The target is universal stress protein UspA from Halobacillus.

Target sequence: MNKKILVPFDASPSSIRALQYAVPFAEEVGYELIILNVQFDYNTRNVRKFTGQNQVKQYQEEAARQSFEAAEEFLAGHDVPHTFRKRIGIPDQVILEESANDDVRLIVMGTRGVGRVKGAILGSVSYNVLQSTEVPVTIVP

Starting binder: MESLAELVRIALDIILKYPDSPNFSIHDRGYVDENGKPASKSPVLIKENGKVRLITPQEELIKIFQEYLKKLQ

Computed backbone of the complex, before any changes:
């Protein structure tokens, strides 16, 4: 039964640095990585009027796949147990849900996703996770 | 949770073994204010630009950090 590190990942520069931190940490402790991509739930009334649910699902699946391809390229030179996991929902809520499951002992996450604001220290997703989580969090700028 | 002390010890070992490791901060959950209400999380351990700081009232973590400092000389 492997203890796990949860790594929210969207292939942004800070999420890549978070993964780069988590890999040697996981190797040192013998933990497994859960690399989590959270896609926004676009199943709103307005989106459904234009695209239908199947097209929303296809978009979400492609975005997760592209993110995981970036993670796979980095992990190719490492022998670290890992699982890729796609979820759909509000990112901070999904991260908190996943951290409560599967023997997660640590969350390792970046400061922000895409569109980092100059001078901002911590994005809203990371801030909300820190306020509510049951497990320790490592923030990698 | 016993895992916090283990995580801090391992993070310090990584800093010793890998001088180019990324900057990071470890944050503890459960920090409360003087009224017993949940407070904003504060960092437990900070590595920033080659400097390492520990911020905690927990005696076990303080002892772990003192052992780390002895290894630095």
């Amino acid at each position: 039964m492997n203890k796990k590190i949860l790594v929210p990942f969207d292939a942004s520069p800070s999420s890549i640095r978070a993964l780069q931190y988590a890999v040697p940490f996981a190797e040192e402790v013998g933990y497994e990585l859960i690399i989590l991509n959270v896609q926004f739930d676009y199943n709103t009334r307005n989106v459904r009027k234009f695209t239908g649910q199947n097209q929303v699902k296809q978009y979400q699946e492609e975005a997760a796949r592209q993110s995981f391809e970036a993670a796979e390229e980095f992990l190719a030179g490492h022998d670290v147990p890992h699982t890729f996991r796609k979820r759909i929902g509000i990112p901070d809520q999904v991260i908190l849900e996943e951290s409560a499951n599967d023997d997660v002992r640590l969350i390792v996450m970046g400061t922000r996703g895409v569109g980092r604001v100059k001078g901002a220290i911590l994005g809203s997703v990371s801030y909300n996770v820190l306020q509510s989580t049951e497990v320790p969090v490592t923030i990698v700028p | 949770m016993e895992s916090l002390a283990e995580l801090v010890r391992i993070a310090l070992d990584i800093i010793l073994k890998y001088p180019d490791s990324p900057n990071f901060s470890i944050h503890d959950r459960g920090y409360v204010d003087e009224n017993g209400k949940p407070a904003s999380k504060s960092p437990v351990l900070i590595k920033e630009n080659g400097k390492v700081r520990l911020i905690t009232p927990q005696e076990e973590l303080i002892k772990i950090f003192q052992e780390y400092l002895k290894k630095l000389q």

All structures and binding changes here come from a model's predictions for each variant, not from measurements.

## Variant 1: M1I and I26Y

Binder M1 has no steady target contact, while I26, on the binder's strand, grazes target V137 and T138. What do M1I and I26Y do together?

Result: Predicted affinity falls sharply, and the starting design remains the running best. The variant cannot be placed reliably on the target. Tyrosine may be too bulky where the binder and target strands pair, though neither swap is tested alone.

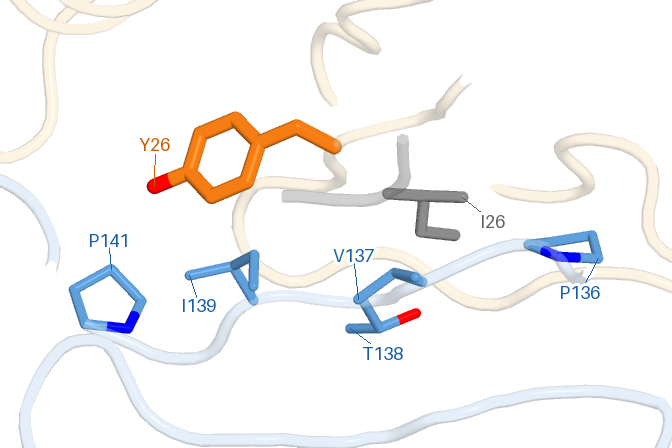
I26Y is shown with the old side chain in gray, the new one in orange, and target residues including V137 and T138 in blue. Here and below, any dashes link polar atoms that lie close in one sampled model; the text counts only contacts that most of the models share.

## Variant 2: A11V

A11, in the binder's first helix, lightly touches target Y21 and F25. How does A11V fare?

Result: The swap is expected to reduce affinity and is dropped. No dependable complex emerges. Valine's branched side chain may need more room than these aromatic rings leave, and it also suits a helix less well than alanine.

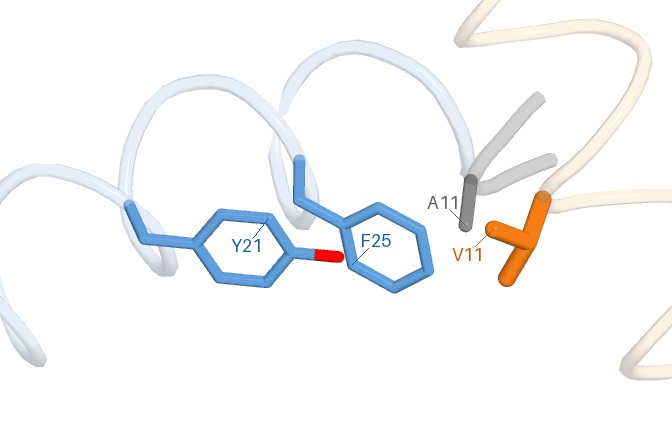
A11V is shown beside target Y21 and F25.

## Variant 3: R29D

Binder loop residue R29 lies against target T133 and E134, hydrogen bonding to the T133 backbone and forming a salt bridge with E134. What follows from R29D?

Result: Predicted affinity falls steeply, so arginine stays. The binding arrangement becomes uncertain. Aspartate probably both forfeits the salt bridge and brings a repelling negative charge toward target E134.

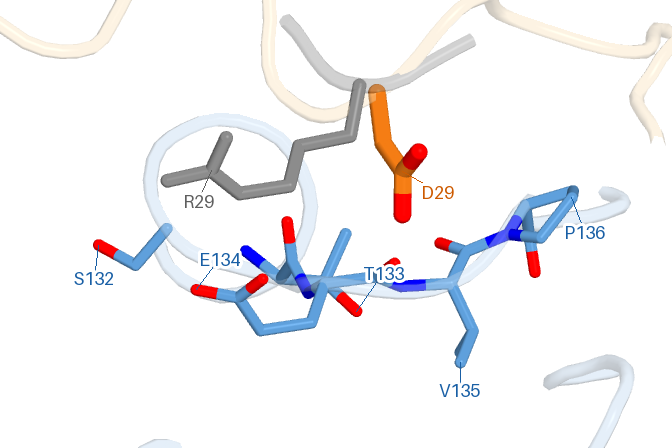
R29D is laid onto the earlier design's pose near target T133, E134 and V135.

## Variant 4: A11L

What if binder A11, just brushing target Y21 and F25, undergoes the swap A11L?

Result: This is expected to reduce affinity greatly, and alanine is retained. The model finds no convincing placement. Leucine is larger than valine and costs more, which suggests that space is the limit here.

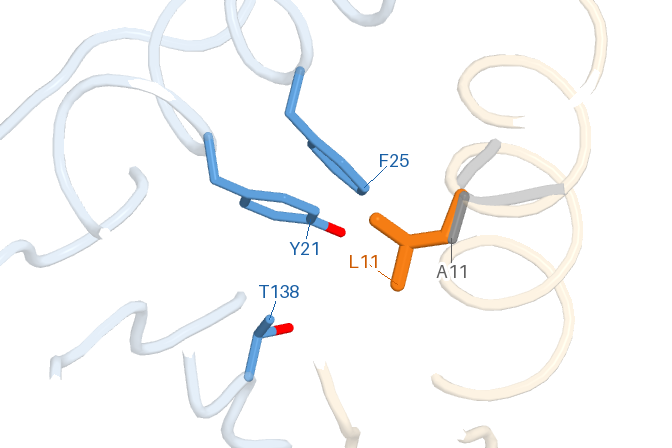
A11L is overlaid on the earlier design's pose beside target Y21, F25 and T138.

## Variant 5: N23D and H27Y

Binder loop residue N23 rests against target P141. On the binder's strand, H27 touches target L130 and shares a backbone hydrogen bond with target V137. What comes of N23D with H27Y?

Result: Predicted affinity rises substantially, making this the running best. Both new residues keep the old contacts, and Y27 also reaches target I139. Binder R29 gains contact with target V135 but loses its packing and hydrogen bond with T133. The larger ring at position 27 plausibly covers the hydrophobic surface better, although its share cannot be separated from that of N23D.

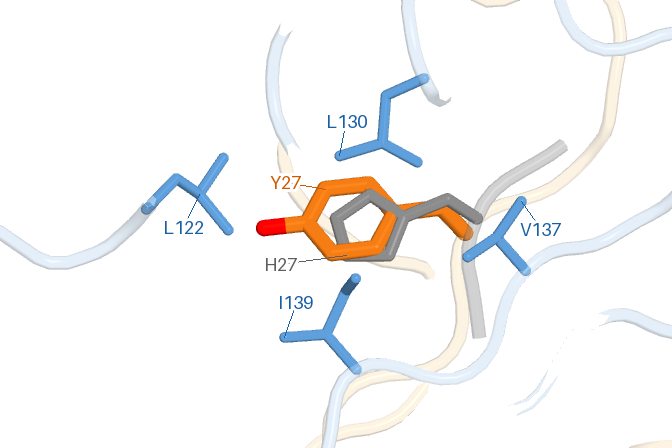
H27Y is shown with target L122, L130, V137 and I139.

## Variant 6: R29W

In the running best, binder R29 leans on target V135. What is the effect of R29W?

Result: Predicted affinity falls a long way, and the swap is discarded. There is no trustworthy complex to inspect. A broad, rigid ring may be unable to follow the path of arginine's flexible chain, and it offers no positive charge near target E134.

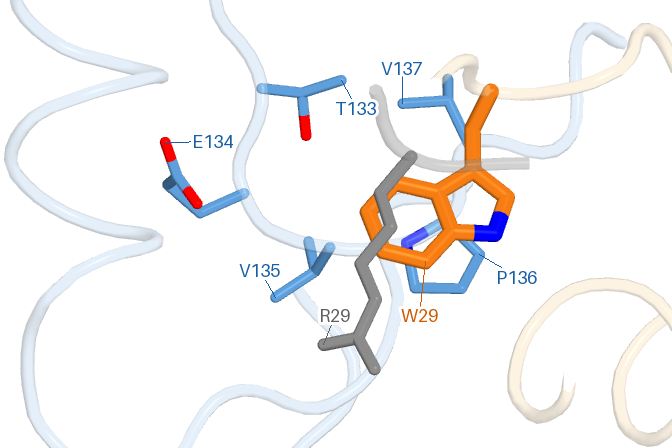
R29W is placed on the earlier design's pose near target E134, V135 and P136.

## Variant 7: G36Q

G36 sits in a binder loop with no consistent target contact. Does G36Q change anything?

Result: Predicted affinity is essentially unchanged, so the running best keeps glycine. Q36 also finds no steady partner, which probably explains the tolerance. Elsewhere, binder I14 gains contact with target E28, while binder D23 loses contact with target P141.

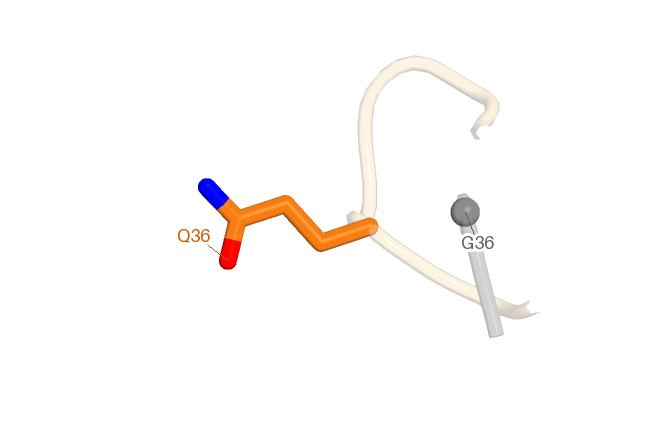
G36Q is shown with no target residue close enough to draw.

## Variant 8: R29L

How does the binder respond to R29L, at the loop position that touches target V135?

Result: The swap is expected to reduce affinity severely and is not kept. The model cannot settle on a bound arrangement. Leucine would ordinarily suit a valine neighbor, so hydrophobic contact alone seems not to replace arginine's reach and charge.

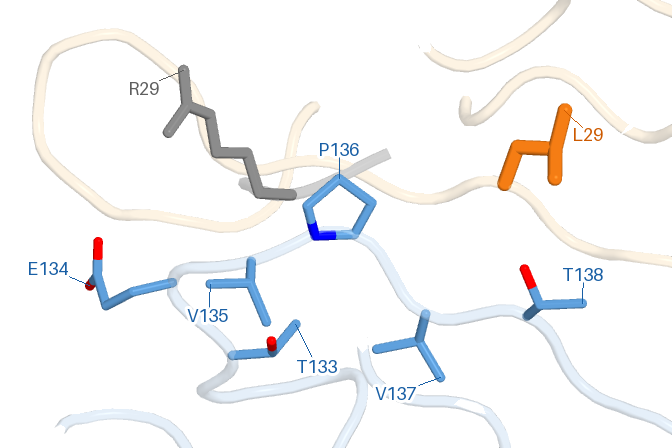
R29L is superimposed on the earlier design's pose near target E134, V135 and V137.

## Variant 9: L7D and I26W

Binder helix residue L7 nestles against target F25, L106 and P136, while binder I26 skims target Y21, V137 and T138. What happens with L7D and I26W?

Result: Predicted affinity falls heavily, and neither swap is carried forward. No reliable placement is found. Aspartate would put a charge on a hydrophobic patch, and tryptophan could crowd the paired strands. Either or both may be responsible.

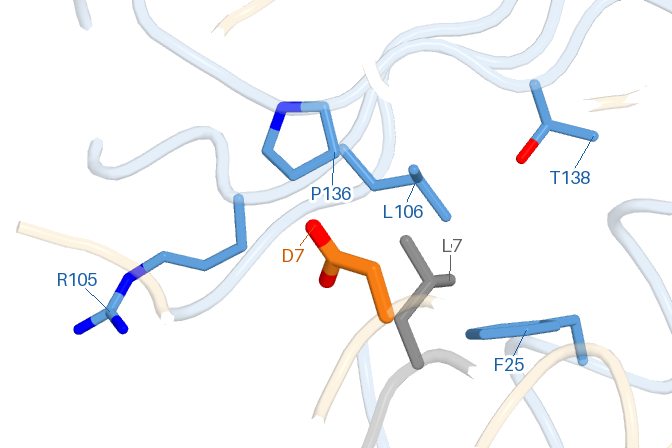
L7D is laid onto the earlier design's pose beside target F25, L106 and P136.

## Variant 10: L4I

L4, early in the binder's first helix, makes no lasting contact with the target. What does L4I do?

Result: It is expected to enhance affinity, and it joins N23D and H27Y in the running best. I4 just reaches target P136, and binder I14 gains contact with target E28. The helix may sit a little differently, but such small changes do not fully explain the gain.

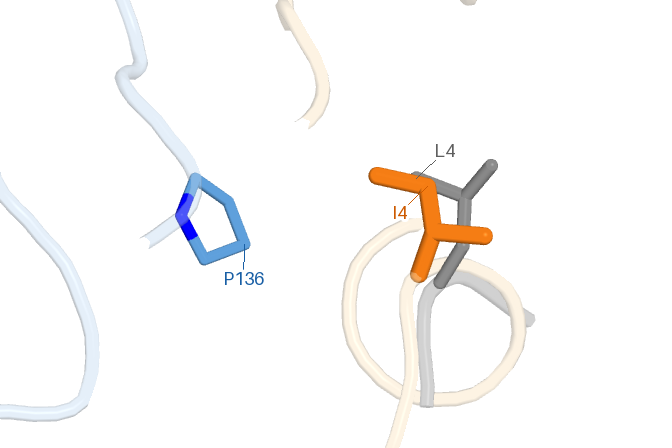
L4I is shown near target P136.

## Variant 11: R29D

With I4 in place, binder R29 lies along target E134 and V135. How does R29D fare in this setting?

Result: Once more, predicted affinity falls sharply, and arginine remains. The complex is again unresolved, consistent with a short, acidic side chain being a poor neighbor for target E134.

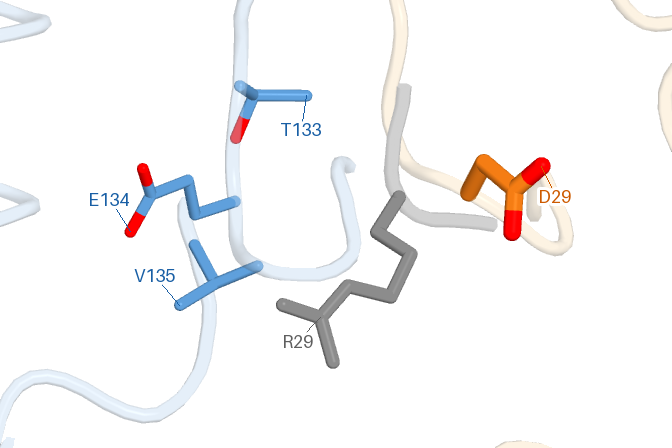
R29D is overlaid on the earlier design's pose with target T133, E134 and V135.

## Variant 12: Y27I and G30Y

Binder Y27 covers target L130 and I139 and bonds through its backbone to V137. Binder loop residue G30 shares a backbone hydrogen bond with target T133. What do Y27I and G30Y bring?

Result: The pair is expected to reduce affinity greatly and is set aside. I27 keeps target L130 and the V137 bond but misses I139, and Y30 has no steady contact. Binder K41 gains a hydrogen bond to the target T133 backbone, while binder E2, R29 and P38 lose contacts with target K3, V135 and Q131, respectively. Isoleucine may cover too little surface, or the loop may need glycine's backbone freedom.

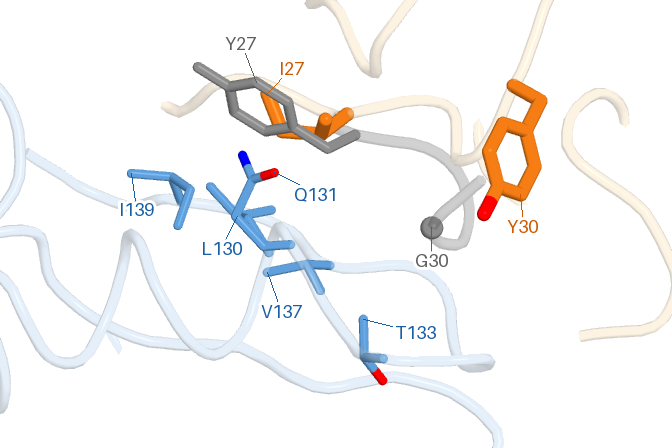
Y27I and G30Y are shown with target L130, T133, V137 and I139.

## Variant 13: Y27V and R29L

The side chain of binder Y27 meets target L130 and I139, and that of binder R29 meets target E134 and V135. What is the outcome of Y27V with R29L?

Result: Predicted affinity falls far below that of the running best, which stands. The model gives no credible complex. R29L alone was very costly earlier and could account for this, leaving valine's effect unknown.

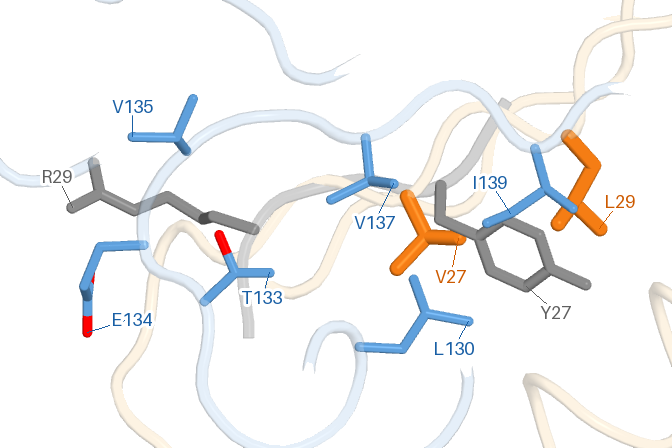
Y27V and R29L are shown with target L130, E134, V135 and I139.

## Variant 14: R29A

What happens when R29A trims the binder side chain that rests on target E134 and V135 to a methyl group?

Result: This is expected to reduce affinity strongly, so R29 is kept. The binder's position is left in doubt. Alanine adds neither bulk nor negative charge, suggesting that the loss of arginine itself is what matters.

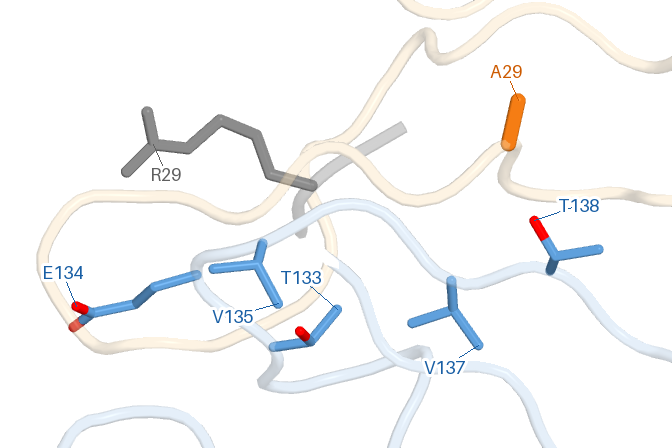
R29A is placed on the earlier design's pose near target T133, E134 and V135.

## Variant 15: L7M and F24Y

Binder L7 contacts target F25, L106 and P136, and binder strand residue F24 sits against target Y21 and T138. How do L7M and F24Y perform?

Result: Predicted affinity falls steeply, and both swaps are dropped. M7 keeps target F25 and P136 but loses L106, while Y24 keeps its neighbors and adds target V140. Binder M1 loses its contact with target F25 and its backbone hydrogen bond to target Y31, and binder P22 parts from target Y21. Methionine's shape or the added hydroxyl may disturb a close fit.

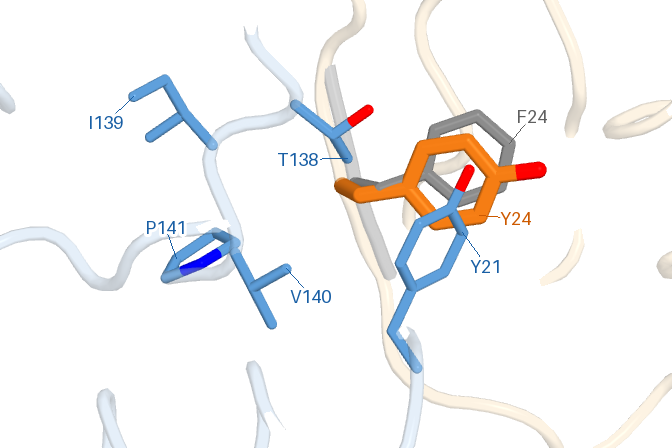
F24Y is shown beside target Y21, T138 and V140.

## Variant 16: S21L and Y31V

The binder's loop residues S21 and Y31 both lack a steady target partner. What results from S21L with Y31V?

Result: Predicted affinity rises, and both swaps enter the running best. Binder L21 and I14 now touch target Y21, while binder V31 has no regular contact. Leucine's hydrophobic packing against the ring is a likely contributor, though an indirect effect of Y31V cannot be excluded.

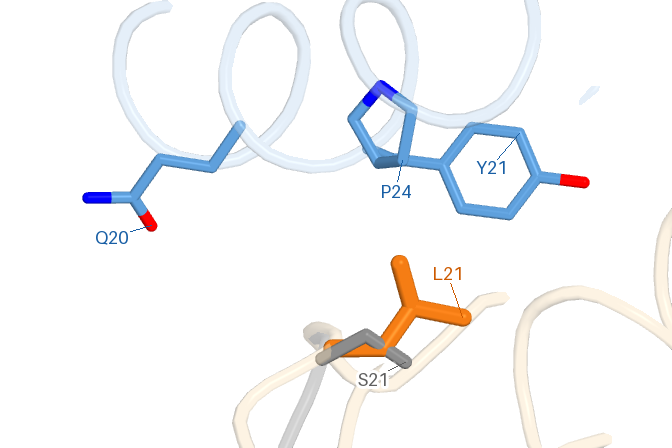
S21L is shown with target Q20, Y21 and P24.

## What does this target want from a binder?

The best design overall is variant 16, which carries L4I, S21L, N23D, H27Y and Y31V and has a far higher predicted affinity than the start.

Final binder: MESIAELVRIALDIILKYPDLPDFSIYDRGVVDENGKPASKSPVLIKENGKVRLITPQEELIKIFQEYLKKLQ

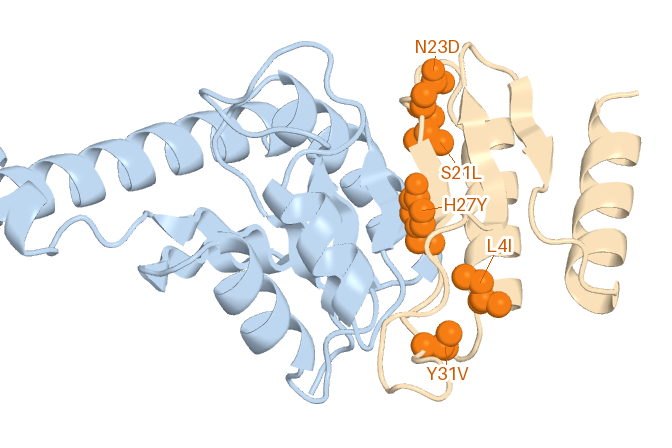
The whole final complex is shown with the target in pale blue, the binder in pale orange and the side chains that differ from the start as orange spheres.

The predictions favor a binder helix that sets hydrophobic L7, I10 and I14 around target F25, with binder K17 forming a salt bridge to target E28. In that helix, isoleucine is preferred to leucine at position 4, and small alanine to valine or leucine at 11.

They also favor a strand whose backbone pairs with target I139 and V137 through binder S25 and Y27. In the best design, aromatic binder F24 covers target Y21 and T138, binder Y27 covers target L130 and I139, and binder L21 adds nonpolar contact with target Y21. The clearest preference is for arginine at binder position 29, beside target E134 and V135, where acidic, small, aliphatic and aromatic replacements all sharply lower predicted affinity.

With less certainty, because these swaps come only in pairs, the predictions argue against aspartate or methionine at binder position 7, tyrosine at 24, large aromatics at 26, smaller branched residues at 27 and tyrosine in place of G30.